Scientist: This site mixes hydrophobic side chains with lysines, glutamates and an exposed strand edge. How does a nanobody cover the greasy parts while satisfying the charges and backbone groups? The target is a bacterial ribosomal protein L7Ae/L30e/S12e/Gadd45 domain-containing protein.

Target sequence: MDDIIRLAYKAGKLSIGRTQVMKSINRSKLIIMTYDFSSKEKFVKMFKKLGKSFLIIKKSKFQLGEVLNRDEVGIISINDENFFKLLKRRLEDDMVGCWAGSELSWDSKQ

Starting nanobody: QVQLQESGGGSVQAGGSLTLSCAASGYTISPSAMGWFRQAPGKENEGVAAIDTYDGTITYADSVKGRFTISRDNAKDTVYLRMNSLKPEDTAIYYCASVTSVYGLGLRKTYWGQGTQVTVSS

The two are predicted to dock like this:
């Protein structure tokens, strides 16, 4: 998925950093945060309330910055439908090799 | 491939304590939730404790509230289950589980550990 992120960046279709992501939130198709993004919990709660799609990747701010040939980057947004569709397909492919099991609820009120 | 490694199971007298740990590795998307399930002989699999690893929300089964504590290492994808005041009814195989998801897109996979035996004798 790094290749798709780089292409979206070169095409001017990424918001980078919390200020840009929030300015473009109404156009956001998918938000990506690094595991070490310092405000992660606050933004997760906010994105859930706003009904936005997001994930957290196993990259540091430094590693995502390297993908974009920039300093540290903790949060980005894909705002383009075509790049979003390409990335969604790559994410579906990456989510293989699962143990046989039900999608169990974590709700203790079962 | 995502792998979950449980440790810390064993035998203990009623009233005793154990701490289970579960380390997750081999993922490209950080888990959105981790937790513990258990299965006693002749019983259905039941959820014990879970933590939303994105926002920190914690949930417990009613049967373990006040006795068990789930926590995680902020720097690692490792969760712990501290089990105090153990009862013979807590005897089960304890399974770690990890959920990988993309919130809002319906993409979700659950990964299970191999299980660790906890035996509580009277």
């Amino acid at each position: 998925m790094d290749d798709i992120i780089r292409l979206a960046y070169k095409a001017g279709k990424l918001s980078i950093g919390r200020t840009q992501v929030m300015k473009s939130i109404n156009r956001s198709k998918l938000i990506i945060m690094t595991y070490d993004f310092s405000s992660k919990e606050k933004f997760v709660k906010m994105f859930k309330k706003l009904g936005k799609s997001f994930l957290i990747i196993k990259k540091s701010k430094f590693q995502l910055g390297e993908v974009l040939n920039r300093d540290e980057v903790g949060i980005i947004s894909i705002n383009d439908e075509n790049f979003f569709k390409l990335l969604k397909r790559r994410l579906e492919d990456d989510m293989v090799g699962c143990w046989a099991g039900s999608e169990l609820s974590w709700d203790s009120k079962q | 491939q995502v792998q979950l490694q449980e440790s810390g199971g064993g035998s203990v007298q009623a009233g005793g304590s154990l701490t289970l740990s579960c380390a997750a590795s081999g993922y490209t998307i950080s888990p959105s939730a981790m937790g513990w399930f258990r299965q006693a002989p002749g019983k259905e699999n039941e959820g014990v404790a879970a933590i939303d690893t994105y926002d920190g929300t914690i949930t417990y089964a009613d049967s373990v509230k006040g006795r068990f504590t789930i926590s995680r290492d902020n720097a690692k994808d490792t969760v712990y289950l501290r089990m105090n005041s153990l009862k013979p009814e807590d005897t089960a195989i304890y399974y770690c589980a990890s959920v990988t998801s993309v919130y809002g897109l319906g993409l979700r996979k659950t990964y299970w550990g191999q299980g660790t035996q906890v035996t509580v004798s009277s």

Colleague: Structures and outcomes here are computed, not measured, with each effect coming from a comparison of predicted interfaces. Numbering runs sequentially along each chain, without an antibody scheme. Initially, the binder's CDR1 and CDR3 hydrogen-bond to the backbone around target F54 to K58, CDR2 meets the helix bearing target K48, and several binder residues surround target W106.

Scientist: What about changing the binder's G to M at position 56, G to D at 104 and L to Y at 105?

Colleague: That mutant ranks lower than the start. In CDR3, D104 reaches target G51, while Y105 keeps target F84 but trades S53 for K88. Binder V102 loses target L55, so the additions may cost existing packing.

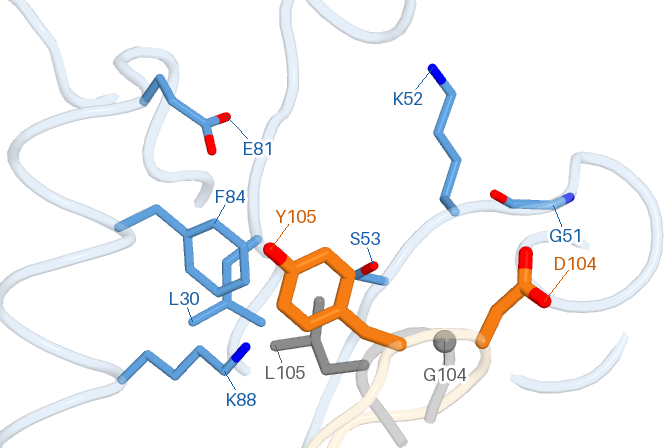
L to Y at 105 and G to D at 104, with the old side chain gray, the new orange, and target residues including G51, S53, F84 and K88 blue. Each close-up shows one of several predicted models, with close polar atoms joined by dashes; some don't hold up in repeat predictions, and the text doesn't count them.

Scientist: And G to E at position 35, D to K at 55 and Y to L at 103?

Colleague: It is far less likely to bind, by the model. No reliable pose emerges, so the new contacts are unknown. The edits remove binder D55's salt bridge to target K48 and Y103's ring against target K48 and F54.

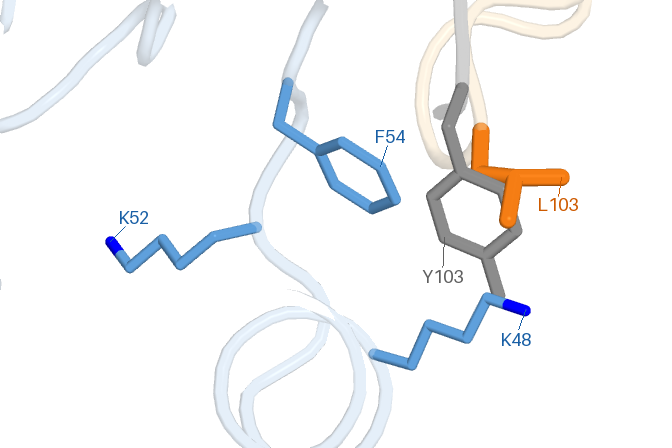
Y to L at 103, with target K48 and F54.

Scientist: How about Y to W at position 54 and T to V at 100?

Colleague: The pair is predicted to be beneficial and becomes the working design. In CDR2, W54 keeps target V44, F54 and I56 and adds K48, while V100 only grazes target M95. The broader ring may compensate for losing tyrosine's hydrogen bond to target I56 and binder D55's salt bridge. Binder S30 also gains a hydrogen bond to target I57's backbone.

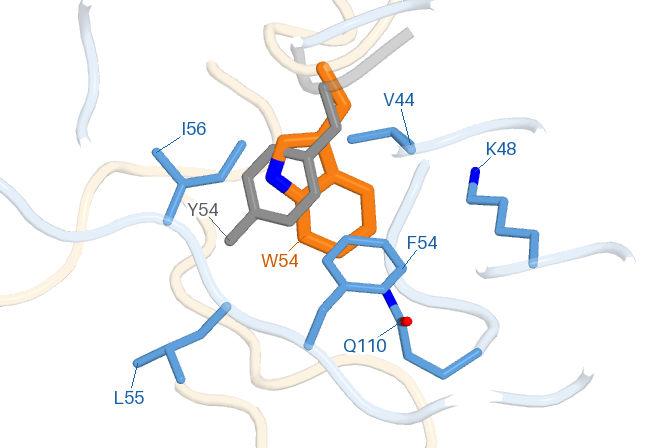
Y to W at 54, with target V44, K48, F54 and I56.

Scientist: Take S to L at position 30, W to F at 54 and T to V at 110.

Colleague: This underperforms the working design in silico. The smaller F54 ring of the binder misses target K48, and L30, lacking a hydroxyl, loses the bond to target I57. Either could matter.

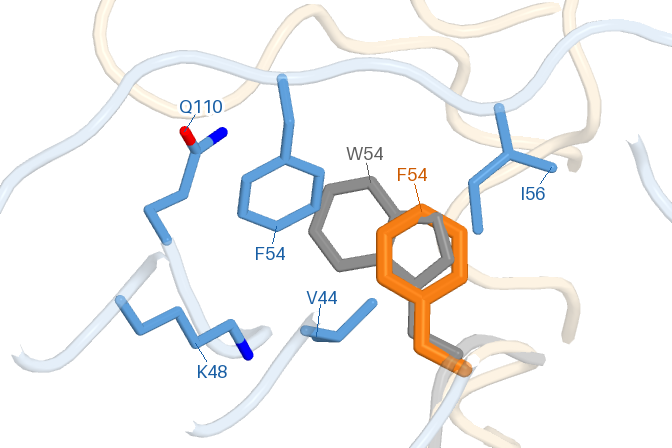
W to F at 54, with target V44, K48, F54 and I56.

Scientist: What of G to K at position 104, L to Q at 107 and R to Y at 108?

Colleague: They rank far lower. Binder K104 reaches target G51, and Y108 gains packing and hydrogen bonds along target V96 to W99. But polar Q107 only brushes target E92 and M95, where leucine packs, and binder I29 and W54 lose contacts. Those losses may outweigh the gains.

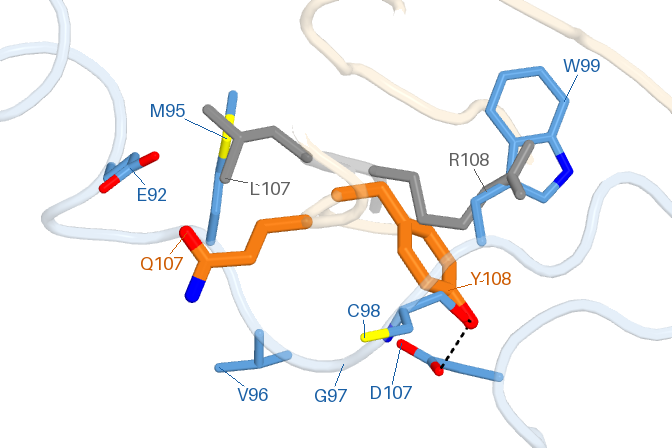
R to Y at 108 and L to Q at 107, with target E92 and M95 through W99.

Scientist: Suppose D to R at position 55, R to K at 108 and T to I at 110.

Colleague: The prediction is deleterious. Binder K108 picks up target W99 and I110 makes only glancing contact, while R55 puts a positive charge near target K48, where repulsion is plausible.

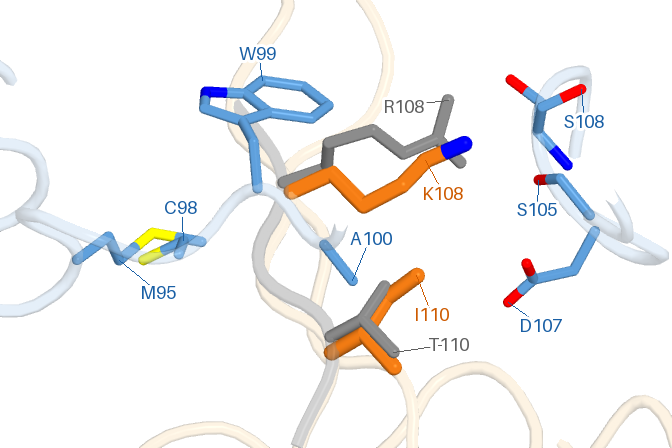
R to K at 108 and T to I at 110, with target C98, W99 and A100.

Scientist: And S to Y at position 30, T to L at 53 and V to T at 99?

Colleague: That mutant ranks higher, and all three edits carry forward. In CDR1, Y30 keeps the backbone bond to target I56 and extends its packing to Y35, I57 and K58. Binder L53 and T99 hardly meet the target, so the ring is the likeliest contributor, though it isn't isolated.

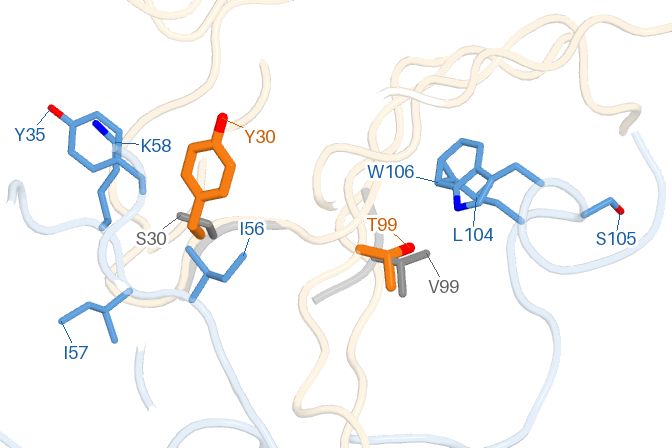
S to Y at 30 and V to T at 99, with target Y35, I56, I57, K58 and W106.

Scientist: What follows from D to E at position 55, Y to D at 103 and R to V at 108?

Colleague: A strongly deleterious prediction, even though binder E55 forms a salt bridge with target K48. Binder D103 keeps tyrosine's partners, target K48 and F54, but a carboxylate may be costly against a phenyl ring. Binder V108 loses light contacts around target W99.

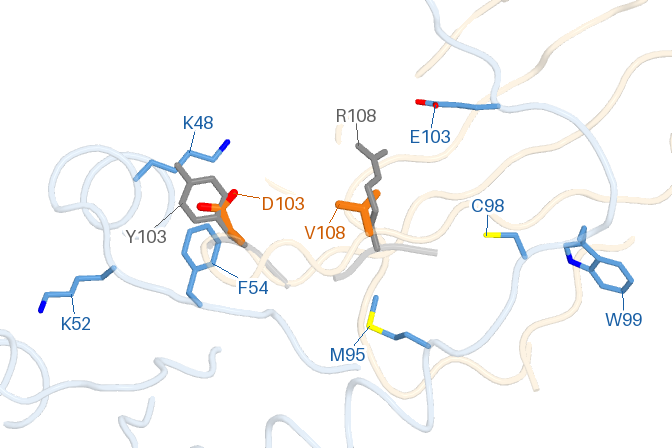
Y to D at 103 and R to V at 108, with target K48, F54, M95 and W99.

Scientist: Consider A to I at position 33, W to Y at 54 and T to I at 99.

Colleague: It is less likely to bind, by the model. Both isoleucines rest on target W106, and binder D55 regains its salt bridge. Binder Y54 recovers the hydrogen bond to target I56 but gives up packing on K48, perhaps a poor exchange.

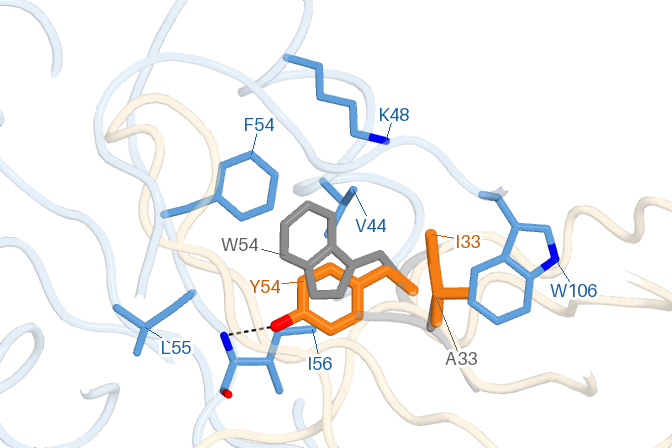
W to Y at 54 and A to I at 33, with target K48, I56 and W106.

Scientist: What about T to L at position 28, W to Y at 54 and L to W at 107?

Colleague: The mutant underperforms badly in silico. Binder L28 keeps the backbone bond to target K58, but Y54 loses target V44 and K48, and W107 loses target E92. The pose shifts, which makes blame hard to assign.

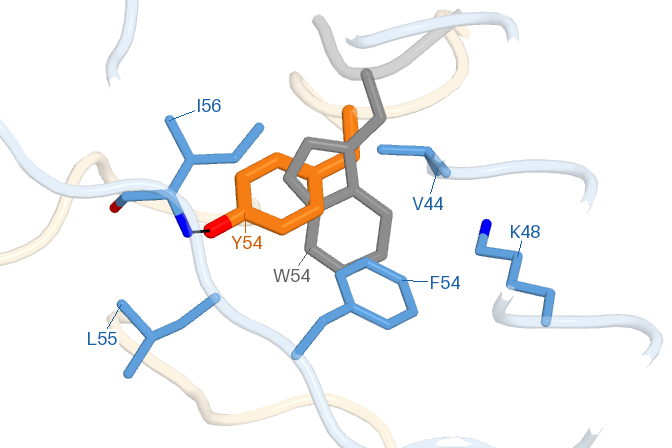
W to Y at 54, with target V44, K48, F54 and I56.

Scientist: And W to G at position 54, D to K at 55 and R to N at 108?

Colleague: These rank much lower. Neither binder G54 nor K55 holds a steady contact, and N108 merely skims target M95. Removing the ring probably uncovers the hydrophobic patch of target V44, F54 and I56.

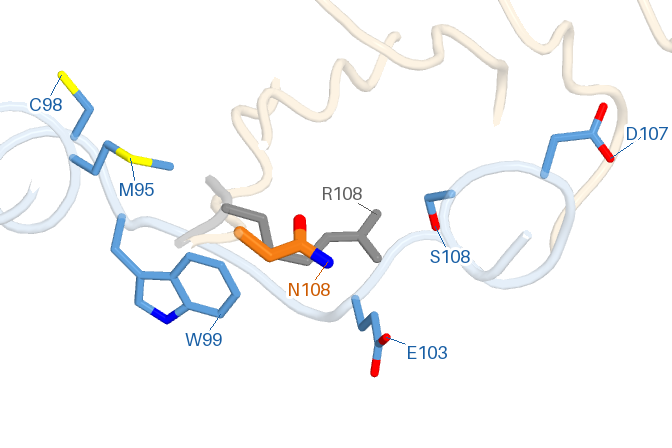
R to N at 108, with target M95, C98, W99 and D107.

Scientist: How do A to M at position 33, A to L at 50 and D to V at 55 fare?

Colleague: They outperform the working design in silico and are kept. Binder L50 spans target L104 and W106, although M33 gives up alanine's packing on W106. Where aspartate only grazes target E41, binder V55 lies against E41, V44 and K45. A nonpolar group may suit that valine and the carbon stems of its charged neighbours.

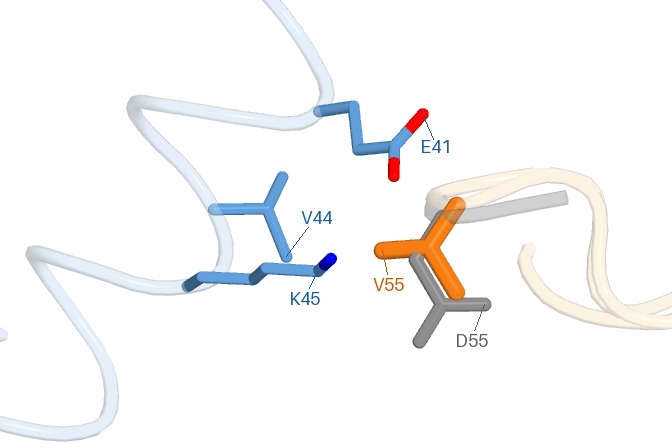
D to V at 55, with target E41, V44 and K45.

Scientist: Take Y to D at position 27, Y to N at 30 and M to V at 33.

Colleague: That is far less likely to bind, by the model. Binder D27 trades packing on target K58 for a backbone hydrogen bond, and N30 holds only target I56. Binder V33 gains target E103 and L104, but binder R108 loses its salt bridge to E103. Stripping the CDR1 rings probably costs useful coverage.

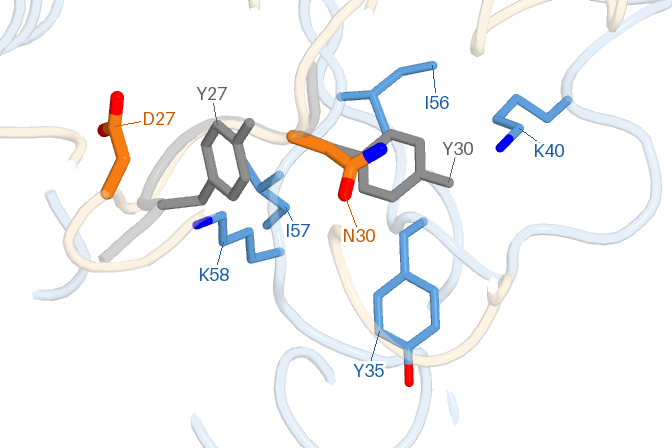
Y to N at 30 and Y to D at 27, with target Y35, I56, I57 and K58.

Scientist: What about Y to I at position 30, M to P at 33 and W to Y at 54?

Colleague: Together they are predicted to be highly deleterious. Binder I30 keeps tyrosine's partners, and P33 packs against target L104. Binder Y54 again misses target K48, and K109 loses target M95. Proline may strain CDR1, but the contacts don't fully explain so large a drop.

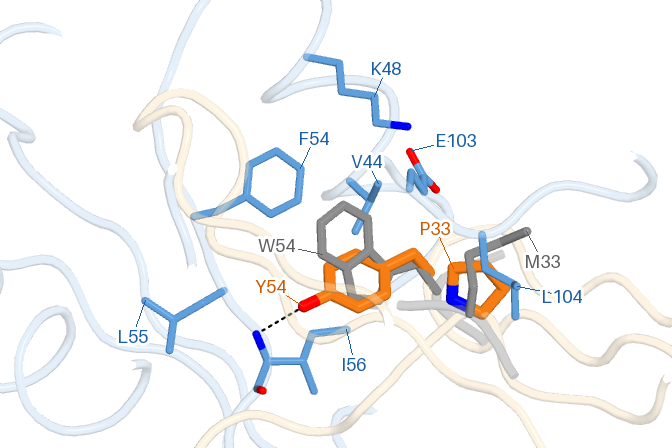
W to Y at 54 and M to P at 33, with target K48, I56 and L104.

Scientist: And Y to L at position 30, W to F at 54 and V to D at 55?

Colleague: It ranks far lower. Binder L30 loses target I57 and K58, the phenylalanine loses target K48, and D55 keeps only target K45. A salt bridge from binder D52 to target K48 apparently cannot offset the thinner packing.

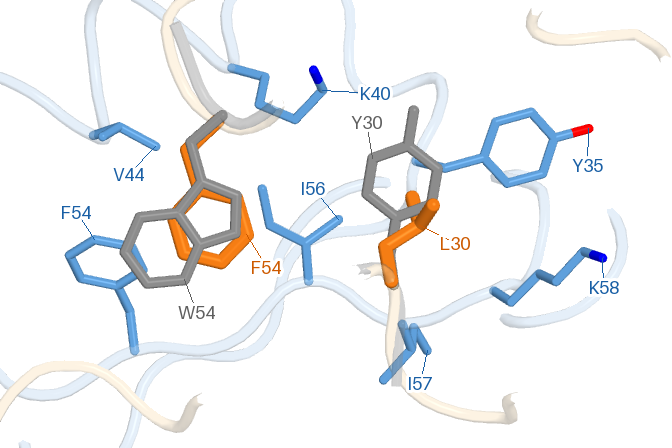
W to F at 54 and Y to L at 30, with target V44, F54, I57 and K58.

Scientist: Suppose T to I at position 99, Y to F at 103 and L to A at 105.

Colleague: This underperforms in silico. Binder F103 preserves tyrosine's contacts, while I99 finds no steady partner. The shorter A105 keeps target F84 and gains a backbone bond to K88, but loses S53. Binder L50 and A97 also leave target L104, so reduced packing may be responsible.

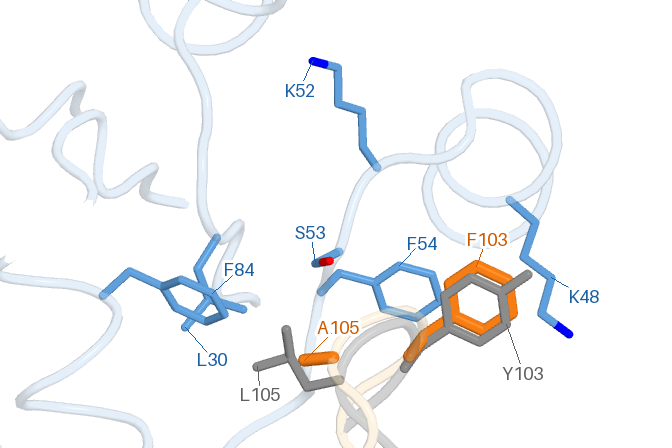
Y to F at 103 and L to A at 105, with target K48, S53, F54 and F84.

Scientist: What of I to T at position 29 and L to P at 53?

Colleague: The pair is less likely to bind, by the model. Binder P53 keeps the backbone bond to target K40, but the more polar T29 leaves target L55 for M95. Binder F37, L50 and W54 lose contacts too, suggesting a wider loosening.

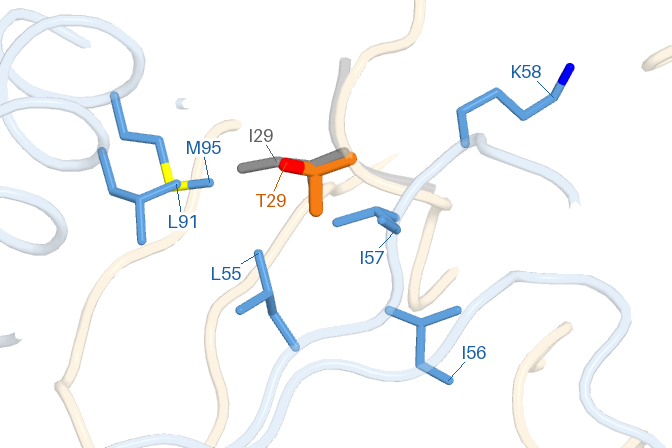
I to T at 29, with target L55 and M95.

Scientist: And I to L at position 29, V to G at 55 and V to M at 102?

Colleague: The mutant ranks much lower. Binder L29 and M102 both keep target L55 and add L91. However, G55 has no side chain for the target helix, and binder W54 loses target K48, which may outweigh those additions.

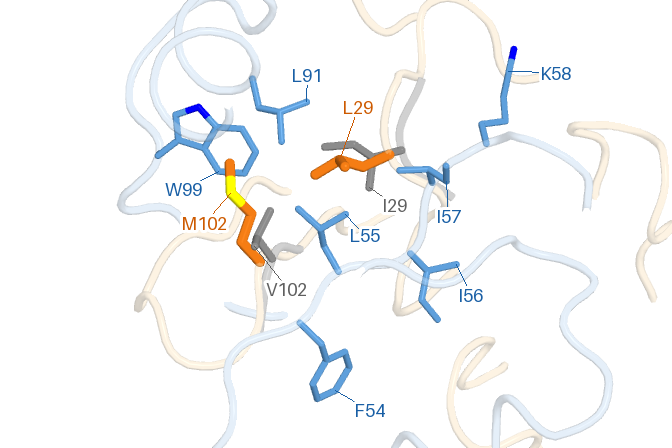
I to L at 29 and V to M at 102, with target L55 and L91.

Scientist: Which design is best overall?

Colleague: The one carrying Y30, M33, L50, L53, W54, V55, T99 and V100. It ranks far higher than the start, with a confidently predicted interface.

Final nanobody: QVQLQESGGGSVQAGGSLTLSCAASGYTIYPSMMGWFRQAPGKENEGVALIDLWVGTITYADSVKGRFTISRDNAKDTVYLRMNSLKPEDTAIYYCASTVSVYGLGLRKTYWGQGTQVTVSS

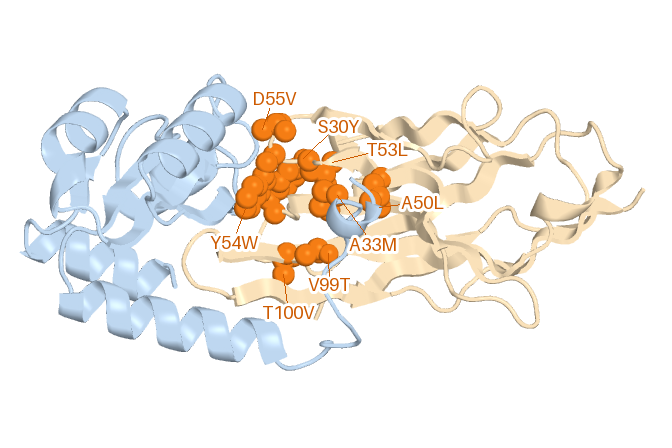
The final complex, target pale blue and binder pale orange, with side chains that differ from the start as orange spheres.

Scientist: So what does this target want from a binder?

Colleague: The predictions favor backbone pairing from binder positions 28, 30 and 103 to target K58, I56 and F54, surrounded by broad packing. That means tyrosines at binder positions 27, 30 and 103, and tryptophan at 54 to cover target V44, K48, F54 and I56. They favor aliphatic binder side chains at 55 against the helix, 50 against target L104 and W106, 29 and 102 against target L55, 105 against target F84, and 107 against target M95.

Because the edits come in groups, each preference is an inference. Still, the predictions argue against shrinking those rings, putting charge or glycine at binder position 55, or giving up packing for a salt bridge to target K48.